Biochemist: The target is dUTP diphosphatase.
Target sequence: MTTSLMRSQTGSARGDTGRRTMLVSIKLDDGAYLPDRAHSTDAGADIRTPEPVVVMPNGSAVVKTGVHVQLPSGTVGIIKSKSGLNVKHNITSEGVIDEGYSGEIVVKLYNHGNRCVSFDRGDKVSQLLIVPVLYPSYIQVEEIAGGDRGNNGFGSTGR
Starting binder sequence: DAKELRKALVEMLEAAAEDGEINVPDSIEQLEELREHVAKQLSKKSGDPKSKKLQIAVGDKTFRLDREEMKEFFERLNKLLA

This is the structural model for those sequences.
Amino acid sequence: MTTSLMRSQTGSARGDTGRRTMLVSIKLDDGAYLPDRAHSTDAGADIRTPEPVVVMPNGSAVVKTGVHVQLPSGTVGIIKSKSGLNVKHNITSEGVIDEGYSGEIVVKLYNHGNRCVSFDRGDKVSQLLIVPVLYPSYIQVEEIAGGDRGNNGFGSTGR
Amino acid sequence: DAKELRKALVEMLEAAAEDGEINVPDSIEQLEELREHVAKQLSKKSGDPKSKKLQIAVGDKTFRLDREEMKEFFERLNKLLA
């Protein structure tokens, strides 16, 4: 009997359907671009600007993307800088999209550099990650257990 | 010189938008870069309106220029940078 082999093959079957079960509904306003990944294992889907934009040094631009996303239950949408834009052009972006938000995704681009940075229509300006998230209820306590890291993480309150 | 250029740029941008404080770059290179990008948008031929507006972000202000406004802005940039 090779029960372990049968269980291994069931893992393969899950591999075939794992990506398909991660379908996310998106509505696009006129002229908007569908977020997509350049590679299937990229953490984020590229968000593109529907209009050309120039961000002057030390400036910031609000890019209305025309993208509306229906986040899966128990997930959050994260807007994050693309590393190339950050490293090479000093462009950052960030944002949190709550579950249940169906409005237009808006990306704010910050230019921290001393050069103009321009984007043509359809250029990648940011990325969208969809990440599992917890919704805990918090209970206030007097002290936190877990002295394993008994370093000074809690500062002077180390009582 | 750079002060006069910045002043003229601010006046042109304010004419295309509401009032407010504008943090305009002091560098001629930054203005030349802006001119190049405006010229690039003007050289594109497209029959339809949405892709025709250019967004220019200066400080925390945004100016959206249609094609006629881009032409006027480009001409004034050329004058200032001449």
Every structure here, and every effect of a sequence change, is inferred from how a structure prediction model rates the interface; nothing is measured. Please excuse the basic question, but what do phenylalanine in place of Gln55 and valine in place of Ile56, made together, do to affinity for the target?

Structural biologist: They are predicted to reduce it, and by a large margin. Both residues sit in the binder's first strand. In the parent sequence, Gln55 pairs through its backbone with the target's Pro52 and Val54, packs against Val53, and hydrogen-bonds through its side chain to the backbone of Val62. Ile56 only grazes the target's Val54 and Met56. With both replacements the model no longer settles on a binding pose, so there are no new contacts to compare. Phenylalanine cannot make the side-chain hydrogen bond, which may matter, but this trial can't separate the two changes. The parent sequence stays as it was.

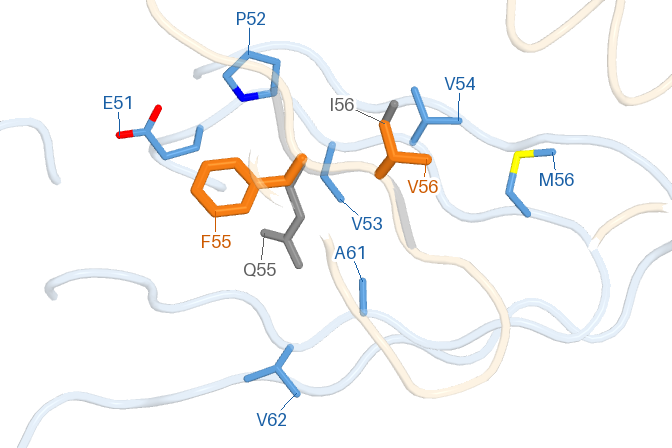
Phenylalanine in place of Gln55 and valine in place of Ile56, with the old side chains gray, the new ones orange, and the target's Glu51, Pro52, Val53, Val54, Met56, Ala61 and Val62 in blue. These views use one predicted model apiece and draw its polar contacts as dashes; the discussion ignores those that don't recur across predictions.

Biochemist: How does arginine in place of Gln55, on its own, alter the way the binder recognises the target?

Structural biologist: Recognition is predicted to worsen greatly. The same contacts with the target's Pro52, Val53, Val54 and Val62 are at stake, and again no dependable pose emerges. Arginine is polar, but it is also longer and positively charged. Together with the previous trial, this suggests that the spot suits a mid-sized, uncharged polar side chain. Gln55 stays.

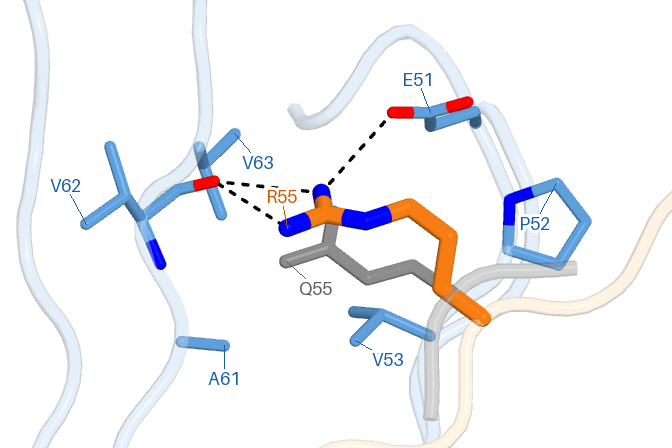
Arginine in place of Gln55, with the target's Glu51, Pro52, Val53, Ala61, Val62 and Val63.

Biochemist: Consider leucine in place of Gly59, in the loop after the first strand. Does it raise, lower, or preserve binding to the target?

Structural biologist: It is predicted to lower it, again by a lot. Gly59 pairs through its backbone with the target's Ser60, and with leucine the model loses confidence in the whole pose. That leaves no contacts from which to read a cause. Gly59 remains in the parent sequence.

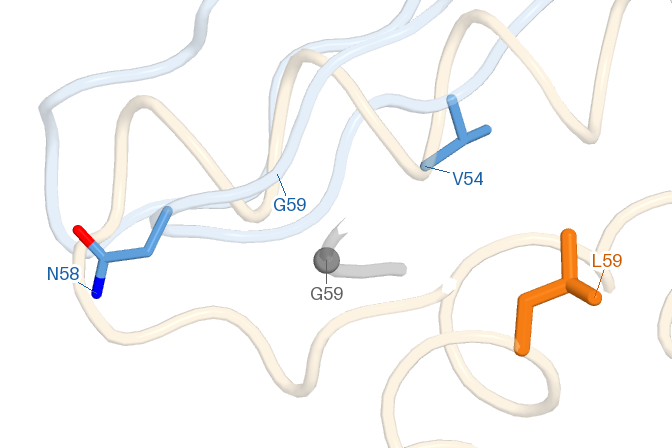
Leucine in place of Gly59, laid onto the earlier design's pose, with the target's Val54, Asn58 and Gly59.

Biochemist: Please excuse another basic question, but what do phenylalanine in place of Pro25 and phenylalanine in place of His37 do to affinity?

Structural biologist: The pair is predicted to raise it, so both are carried forward. Both positions are in helix 2. Pro25 packs on the target's Met56, and Phe25 gives that contact up. His37 touches Val54 and Ser118 and hydrogen-bonds to Ser118; Phe37 loses the hydrogen bond but packs across Pro52, Val54, Ser118, Phe119 and Asp120. A large nonpolar ring probably suits this mostly greasy patch, though the trial does not isolate either change. Nearby, the binder's Gln30 takes over contacts with the target's Arg115 and Cys116 that Glu33 had made.

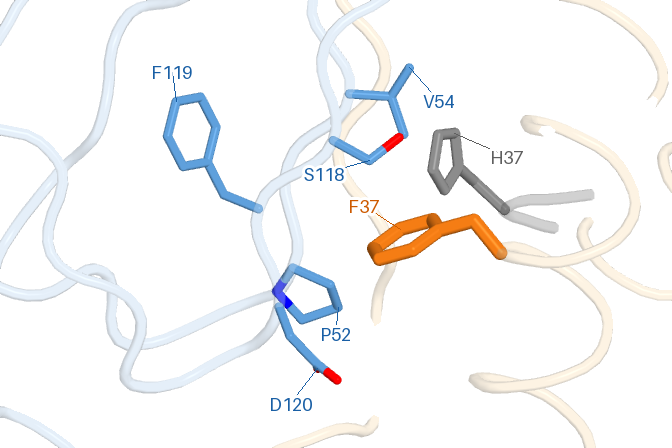
Phenylalanine in place of His37, with the target's Pro52, Val54, Ser118, Phe119 and Asp120.

Biochemist: How do asparagine in place of Asp26 and leucine in place of Ile56 alter recognition of the target?

Structural biologist: Recognition is predicted to be essentially unchanged. Asp26, in helix 2, only brushes the target's Arg115, and Asn26 makes no steady contact. In the strand, Leu56 keeps Ile56's packing on the target's Val54 and adds Met56, while the binder's Lys50 drops its contact with Arg121. Swapping one nonpolar side chain for another of similar size plausibly changes little. The parent sequence stands.

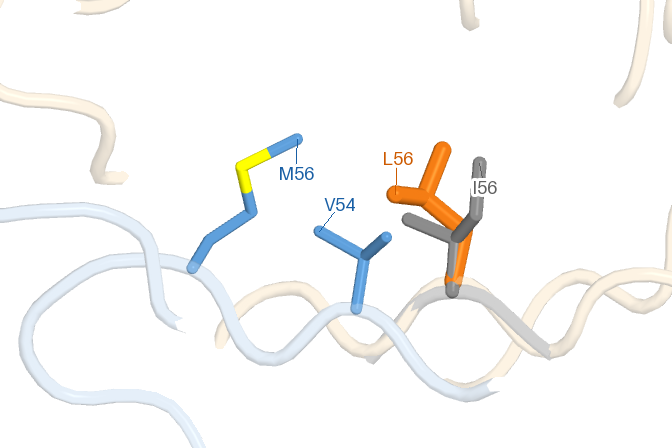
Leucine in place of Ile56, with the target's Val54 and Met56.

Biochemist: Consider threonine in place of Phe37 with serine in place of Ala57. Do they raise, lower, or preserve binding?

Structural biologist: They are predicted to lower it. Thr37 still reaches the target's Val54 and Ser118 but loses Pro52, Phe119 and Asp120. Ser57, in the first strand, keeps its backbone pairing with Val54 and Met56 and its packing on Ala61, but no longer packs on Val55. Threonine's smaller size likely accounts for the lost reach at 37, though the drop belongs to the pair. Neither replacement is kept.

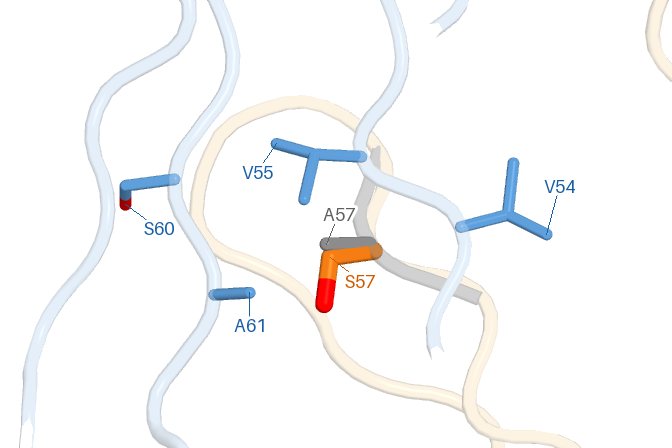
Serine in place of Ala57, with the target's Val54, Val55, Ser60 and Ala61.

Biochemist: What does aspartate in place of Glu21 do to affinity?

Structural biologist: It is predicted to leave it alone. Residue 21 lies in the loop between helices 1 and 2, and neither side chain makes a steady contact with the target. The charge is also the same, so a neutral result is unsurprising. The binder's Val58 gains packing on the target's Met56, without a visible benefit. Glu21 stays.

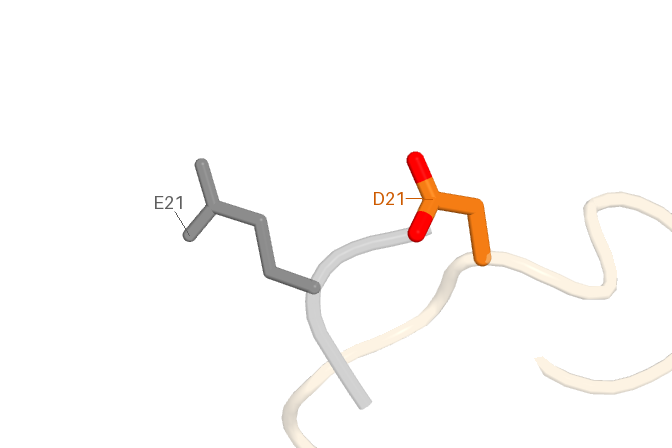
Aspartate in place of Glu21, with the old binder laid onto the new pose; no target residue is close enough to be drawn.

Biochemist: How do leucine in place of Arg6 and valine in place of Ile56 alter recognition?

Structural biologist: Recognition is predicted to improve, and both replacements join the parent sequence. Neither Arg6 nor Leu6, in helix 1, steadily touches the target. Val56 packs on the target's Val54 just as Ile56 does. The one new contact is the binder's Leu9 against Met56, so the direct contacts don't really explain the gain, and it can't be assigned to either change. Valine at 56 was also present in the first trial; its acceptance here hints that Phe55 was the greater problem there.

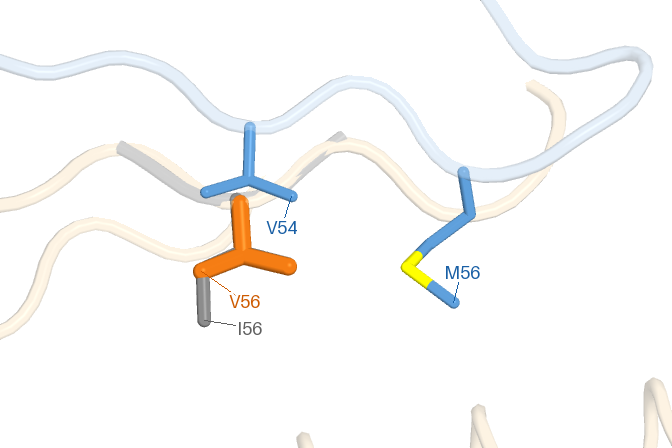
Valine in place of Ile56, with the target's Val54 and Met56.

Biochemist: Consider tyrosine in place of Phe37 and glutamine in place of Val58. Do they raise, lower, or preserve binding?

Structural biologist: They are predicted to preserve it. Tyr37 still packs on the target's Pro52, Val54 and Ser118, and swaps its packing on Phe119 and Asp120 for hydrogen bonds, one to the backbone of Phe119 and one to Asp120. In the strand, Gln58 packs on Met56, which Val58 merely grazes. Against that, the binder's Gln30 and Gln41 each lose a hydrogen bond. Tyrosine keeps the aromatic ring, which may be why position 37 tolerates it. Phe37 and Val58 stay.

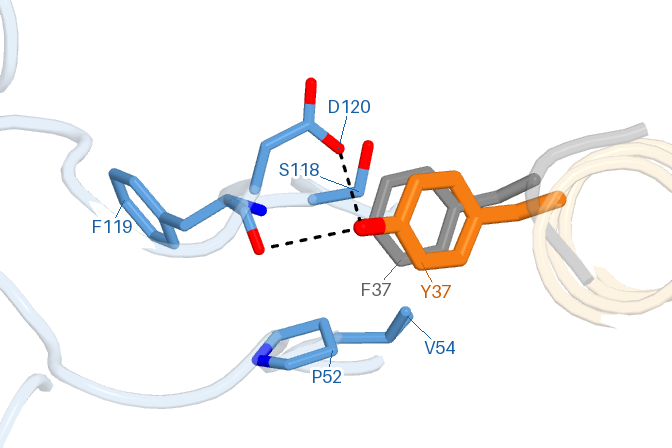
Tyrosine in place of Phe37, with the target's Pro52, Val54, Ser118, Phe119 and Asp120.

Biochemist: What do asparagine in place of Ala16 and asparagine in place of Gln30 do to affinity?

Structural biologist: Together they are predicted to leave it about where it was. Residue 16, in helix 1, has no steady contact either way. In helix 2, Asn30 keeps Gln30's packing on the target's Pro57 and Arg115 and its hydrogen bonds to the backbone of Asn114 and Cys116, then adds packing on Cys116 and a hydrogen bond to Arg115. Both side chains carry the same polar amide, which probably explains the similar behaviour. Neither change is adopted.

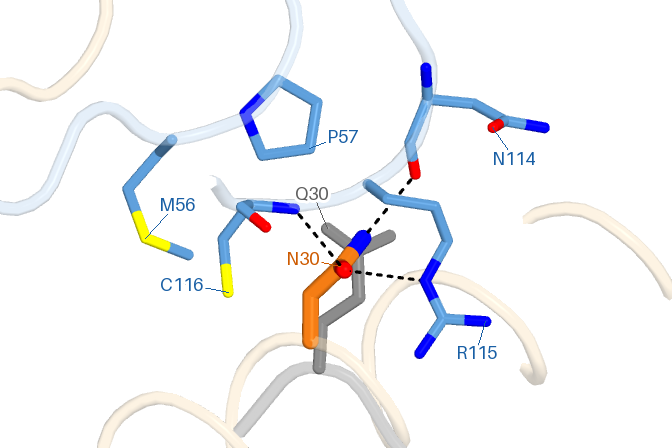
Asparagine in place of Gln30, with the target's Met56, Pro57, Asn114, Arg115 and Cys116.

Biochemist: How does valine in place of Leu9, in helix 1, alter recognition?

Structural biologist: Recognition is predicted to improve, and Val9 enters the parent sequence. Both side chains pack on the target's Met56. The new contacts are nearby: the binder's Met12 reaches Pro57, Ile22 packs on Asn114, and Glu21 hydrogen-bonds to Asn114 through its backbone. Perhaps the smaller valine lets this end of the binder sit closer. As a single replacement, it takes the credit alone.

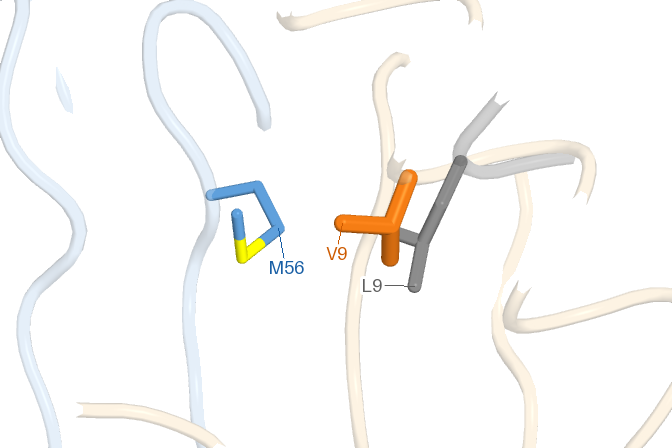
Valine in place of Leu9, with the target's Met56.

Biochemist: Consider histidine in place of Gly59. Does it raise, lower, or preserve binding?

Structural biologist: It is predicted to preserve it. His59 keeps the backbone pairing with the target's Ser60. So a side chain is not ruled out here, even though leucine fared badly in the earlier parent sequence. Histidine's polarity may suit the loop better, but the differing backgrounds blur that comparison. Gly59 stays.

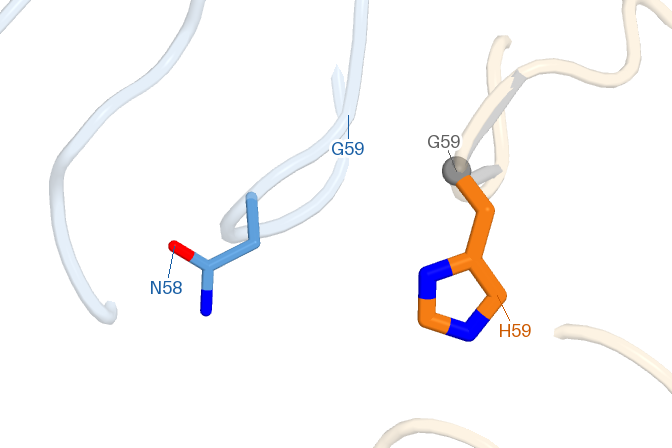
Histidine in place of Gly59, with the target's Asn58 and Gly59.

Biochemist: What does alanine in place of Leu54, in the first strand, do to affinity?

Structural biologist: It is predicted to reduce it. Both side chains pack on the target's Pro52, but alanine offers far less nonpolar surface, a likely reason for the loss. Elsewhere, the binder's Asp26 loses its salt bridge with Arg115, Gln30 its hydrogen bond to the backbone of Asn114, and Phe37 its packing on Phe119. A few new contacts, such as Glu21 with Asn58, do not make up for it. Leu54 is retained.

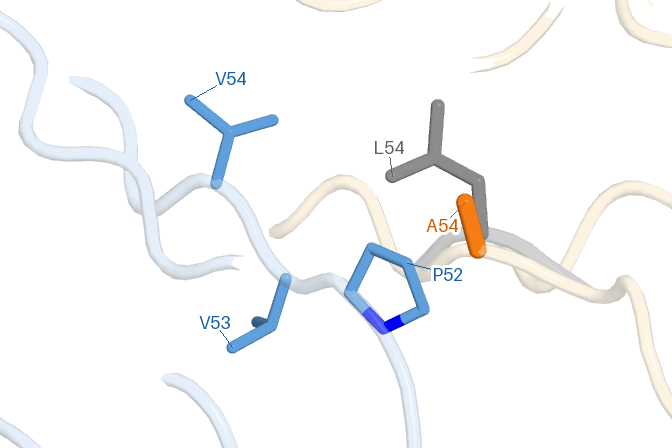
Alanine in place of Leu54, with the target's Pro52, Val53 and Val54.

Biochemist: How does histidine in place of Phe37, with nothing else changed, alter recognition?

Structural biologist: Recognition is predicted to worsen. His37 keeps the target's Val54 and Ser118 but loses Pro52, Phe119 and Asp120, although the binder's Lys40 now packs on Asp120. Histidine is smaller and more polar, which probably suits this patch less. This trial isolates position 37, and so supports keeping Phe37.

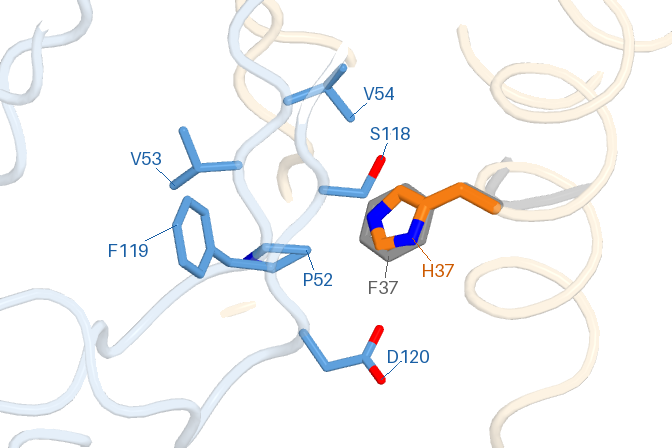
Histidine in place of Phe37, with the target's Pro52, Val53, Val54, Ser118, Phe119 and Asp120.

Biochemist: Consider asparagine in place of Asp26 alone. Does it raise, lower, or preserve binding?

Structural biologist: It is predicted to preserve it. In the current parent sequence Asp26 forms a salt bridge with the target's Arg115, and uncharged Asn26 only grazes Asn114 and Arg115. The binder's Glu29 and Glu33 also pair with Arg115 in that parent, so one acid may be dispensable. Asp26 stays.

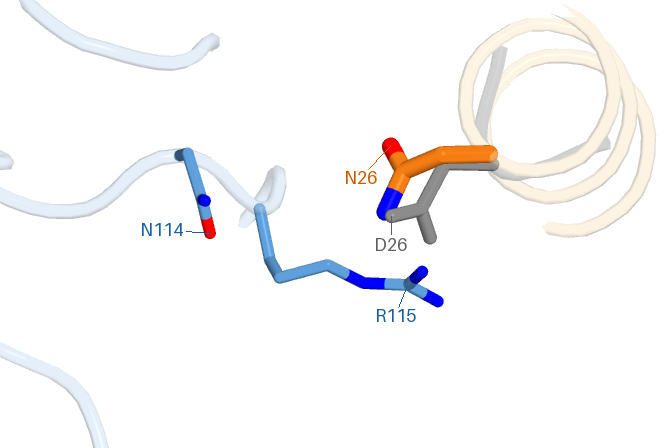
Asparagine in place of Asp26, with the target's Asn114 and Arg115.

Biochemist: What do histidine in place of Phe37 and valine in place of Ala57 do to affinity when combined?

Structural biologist: They are predicted to reduce it sharply. His37 again loses the target's Pro52 and Phe119. Val57 keeps its backbone pairing with Val54 and Met56, but trades packing on Val55 for Ser60, and the neighbouring Gly59 loses its own pairing with Ser60. Histidine alone costs less, so the bulkier Val57 probably adds to the damage. Both are dropped.

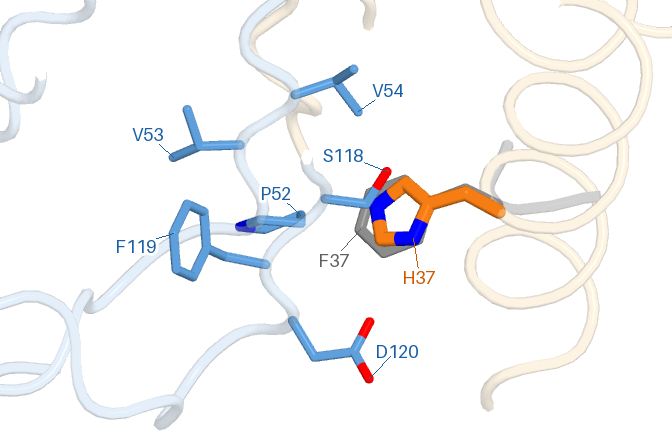
Histidine in place of Phe37, with the target's Pro52, Val53, Val54, Ser118, Phe119 and Asp120.

Biochemist: How do lysine in place of Phe37 and serine in place of Val58 alter recognition?

Structural biologist: Recognition is predicted to worsen greatly. Lys37 touches the target's Val54, Cys116 and Ser118 but abandons Pro52, Phe119 and Asp120. Ser58 does pack on Met56, yet the binder's Asp26 loses its salt bridge with Arg115 and Gln30 a hydrogen bond to the backbone of Asn114. A charged, non-aromatic chain is likely a poor fit at 37, though Ser58's share is unknown. The parent sequence is unchanged.

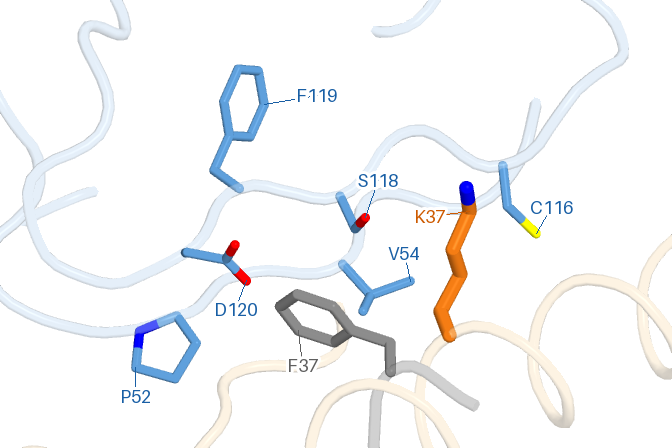
Lysine in place of Phe37, with the target's Pro52, Val54, Cys116, Ser118, Phe119 and Asp120.

Biochemist: Consider arginine in place of Ser43 and leucine in place of Lys44. Do they raise, lower, or preserve binding?

Structural biologist: They are predicted to preserve it. Residue 43, at the end of helix 2, makes no steady contact before or after. Lys44, in the following loop, loses its salt bridge with the target's Asp120 when it becomes leucine. The binder's Lys40 also pairs with Asp120 in the parent sequence, which may cushion the loss. Neither change is kept.

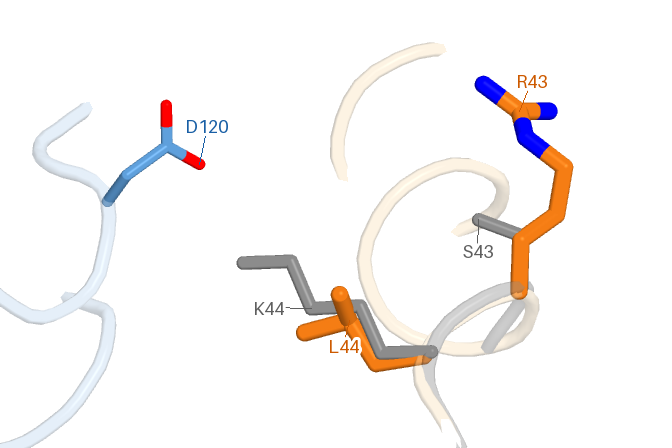
Arginine in place of Ser43 and leucine in place of Lys44, with the target's Asp120.

Biochemist: Which sequence stands as the best, then, and what does it carry?

Structural biologist: The one with Leu6, Val9, Phe25, Phe37 and Val56. It is predicted to bind far better than the starting sequence, with a confident modelled interface, though whether it binds in reality is unknown.
Final binder sequence: DAKELLKAVVEMLEAAAEDGEINVFDSIEQLEELREFVAKQLSKKSGDPKSKKLQVAVGDKTFRLDREEMKEFFERLNKLLA

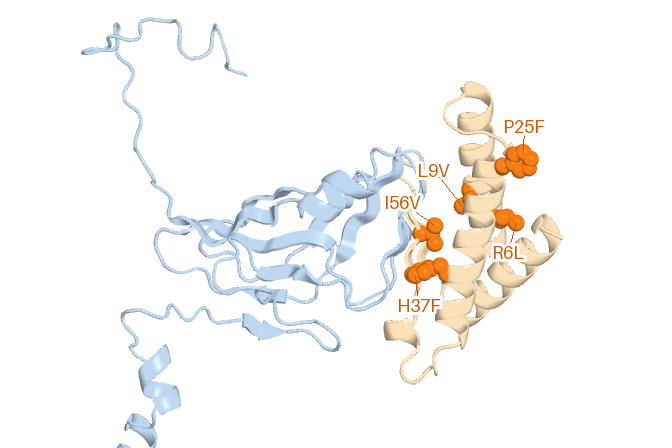
The whole final complex, with the target pale blue, the binder pale orange, and the side chains that differ from the start shown as orange spheres.

Biochemist: So what does this target want from a binder?

Structural biologist: The predictions favor a large aromatic side chain at 37, against the target's Pro52, Val54, Ser118 and Phe119. Phenylalanine serves, and tyrosine appears tolerated; histidine costs binding by itself, and threonine and lysine do poorly in combinations. In the first strand, they favor keeping Gln55, avoiding phenylalanine or arginine there, and keeping a sizeable nonpolar residue at 54 against Pro52. A small nonpolar residue at 56 is accepted. Alanine at 57 looks safest, though serine and valine were tried there only alongside changes at 37. At 59, glycine or histidine is favored over leucine, with the reason unsettled.

In helix 1, valine at 9 is favored against the target's Met56. In helix 2, an amide at 30 suits the Asn114 to Cys116 stretch. Acids facing Arg115 and lysines facing Asp120 match the target's charges, but losing Asp26 or Lys44 costs little in the predictions, so no single one of those two salt bridges seems essential. The benefits of Leu6 and Phe25 remain unproven even within the predictions, since each arrived with a partner and neither steadily touches the target.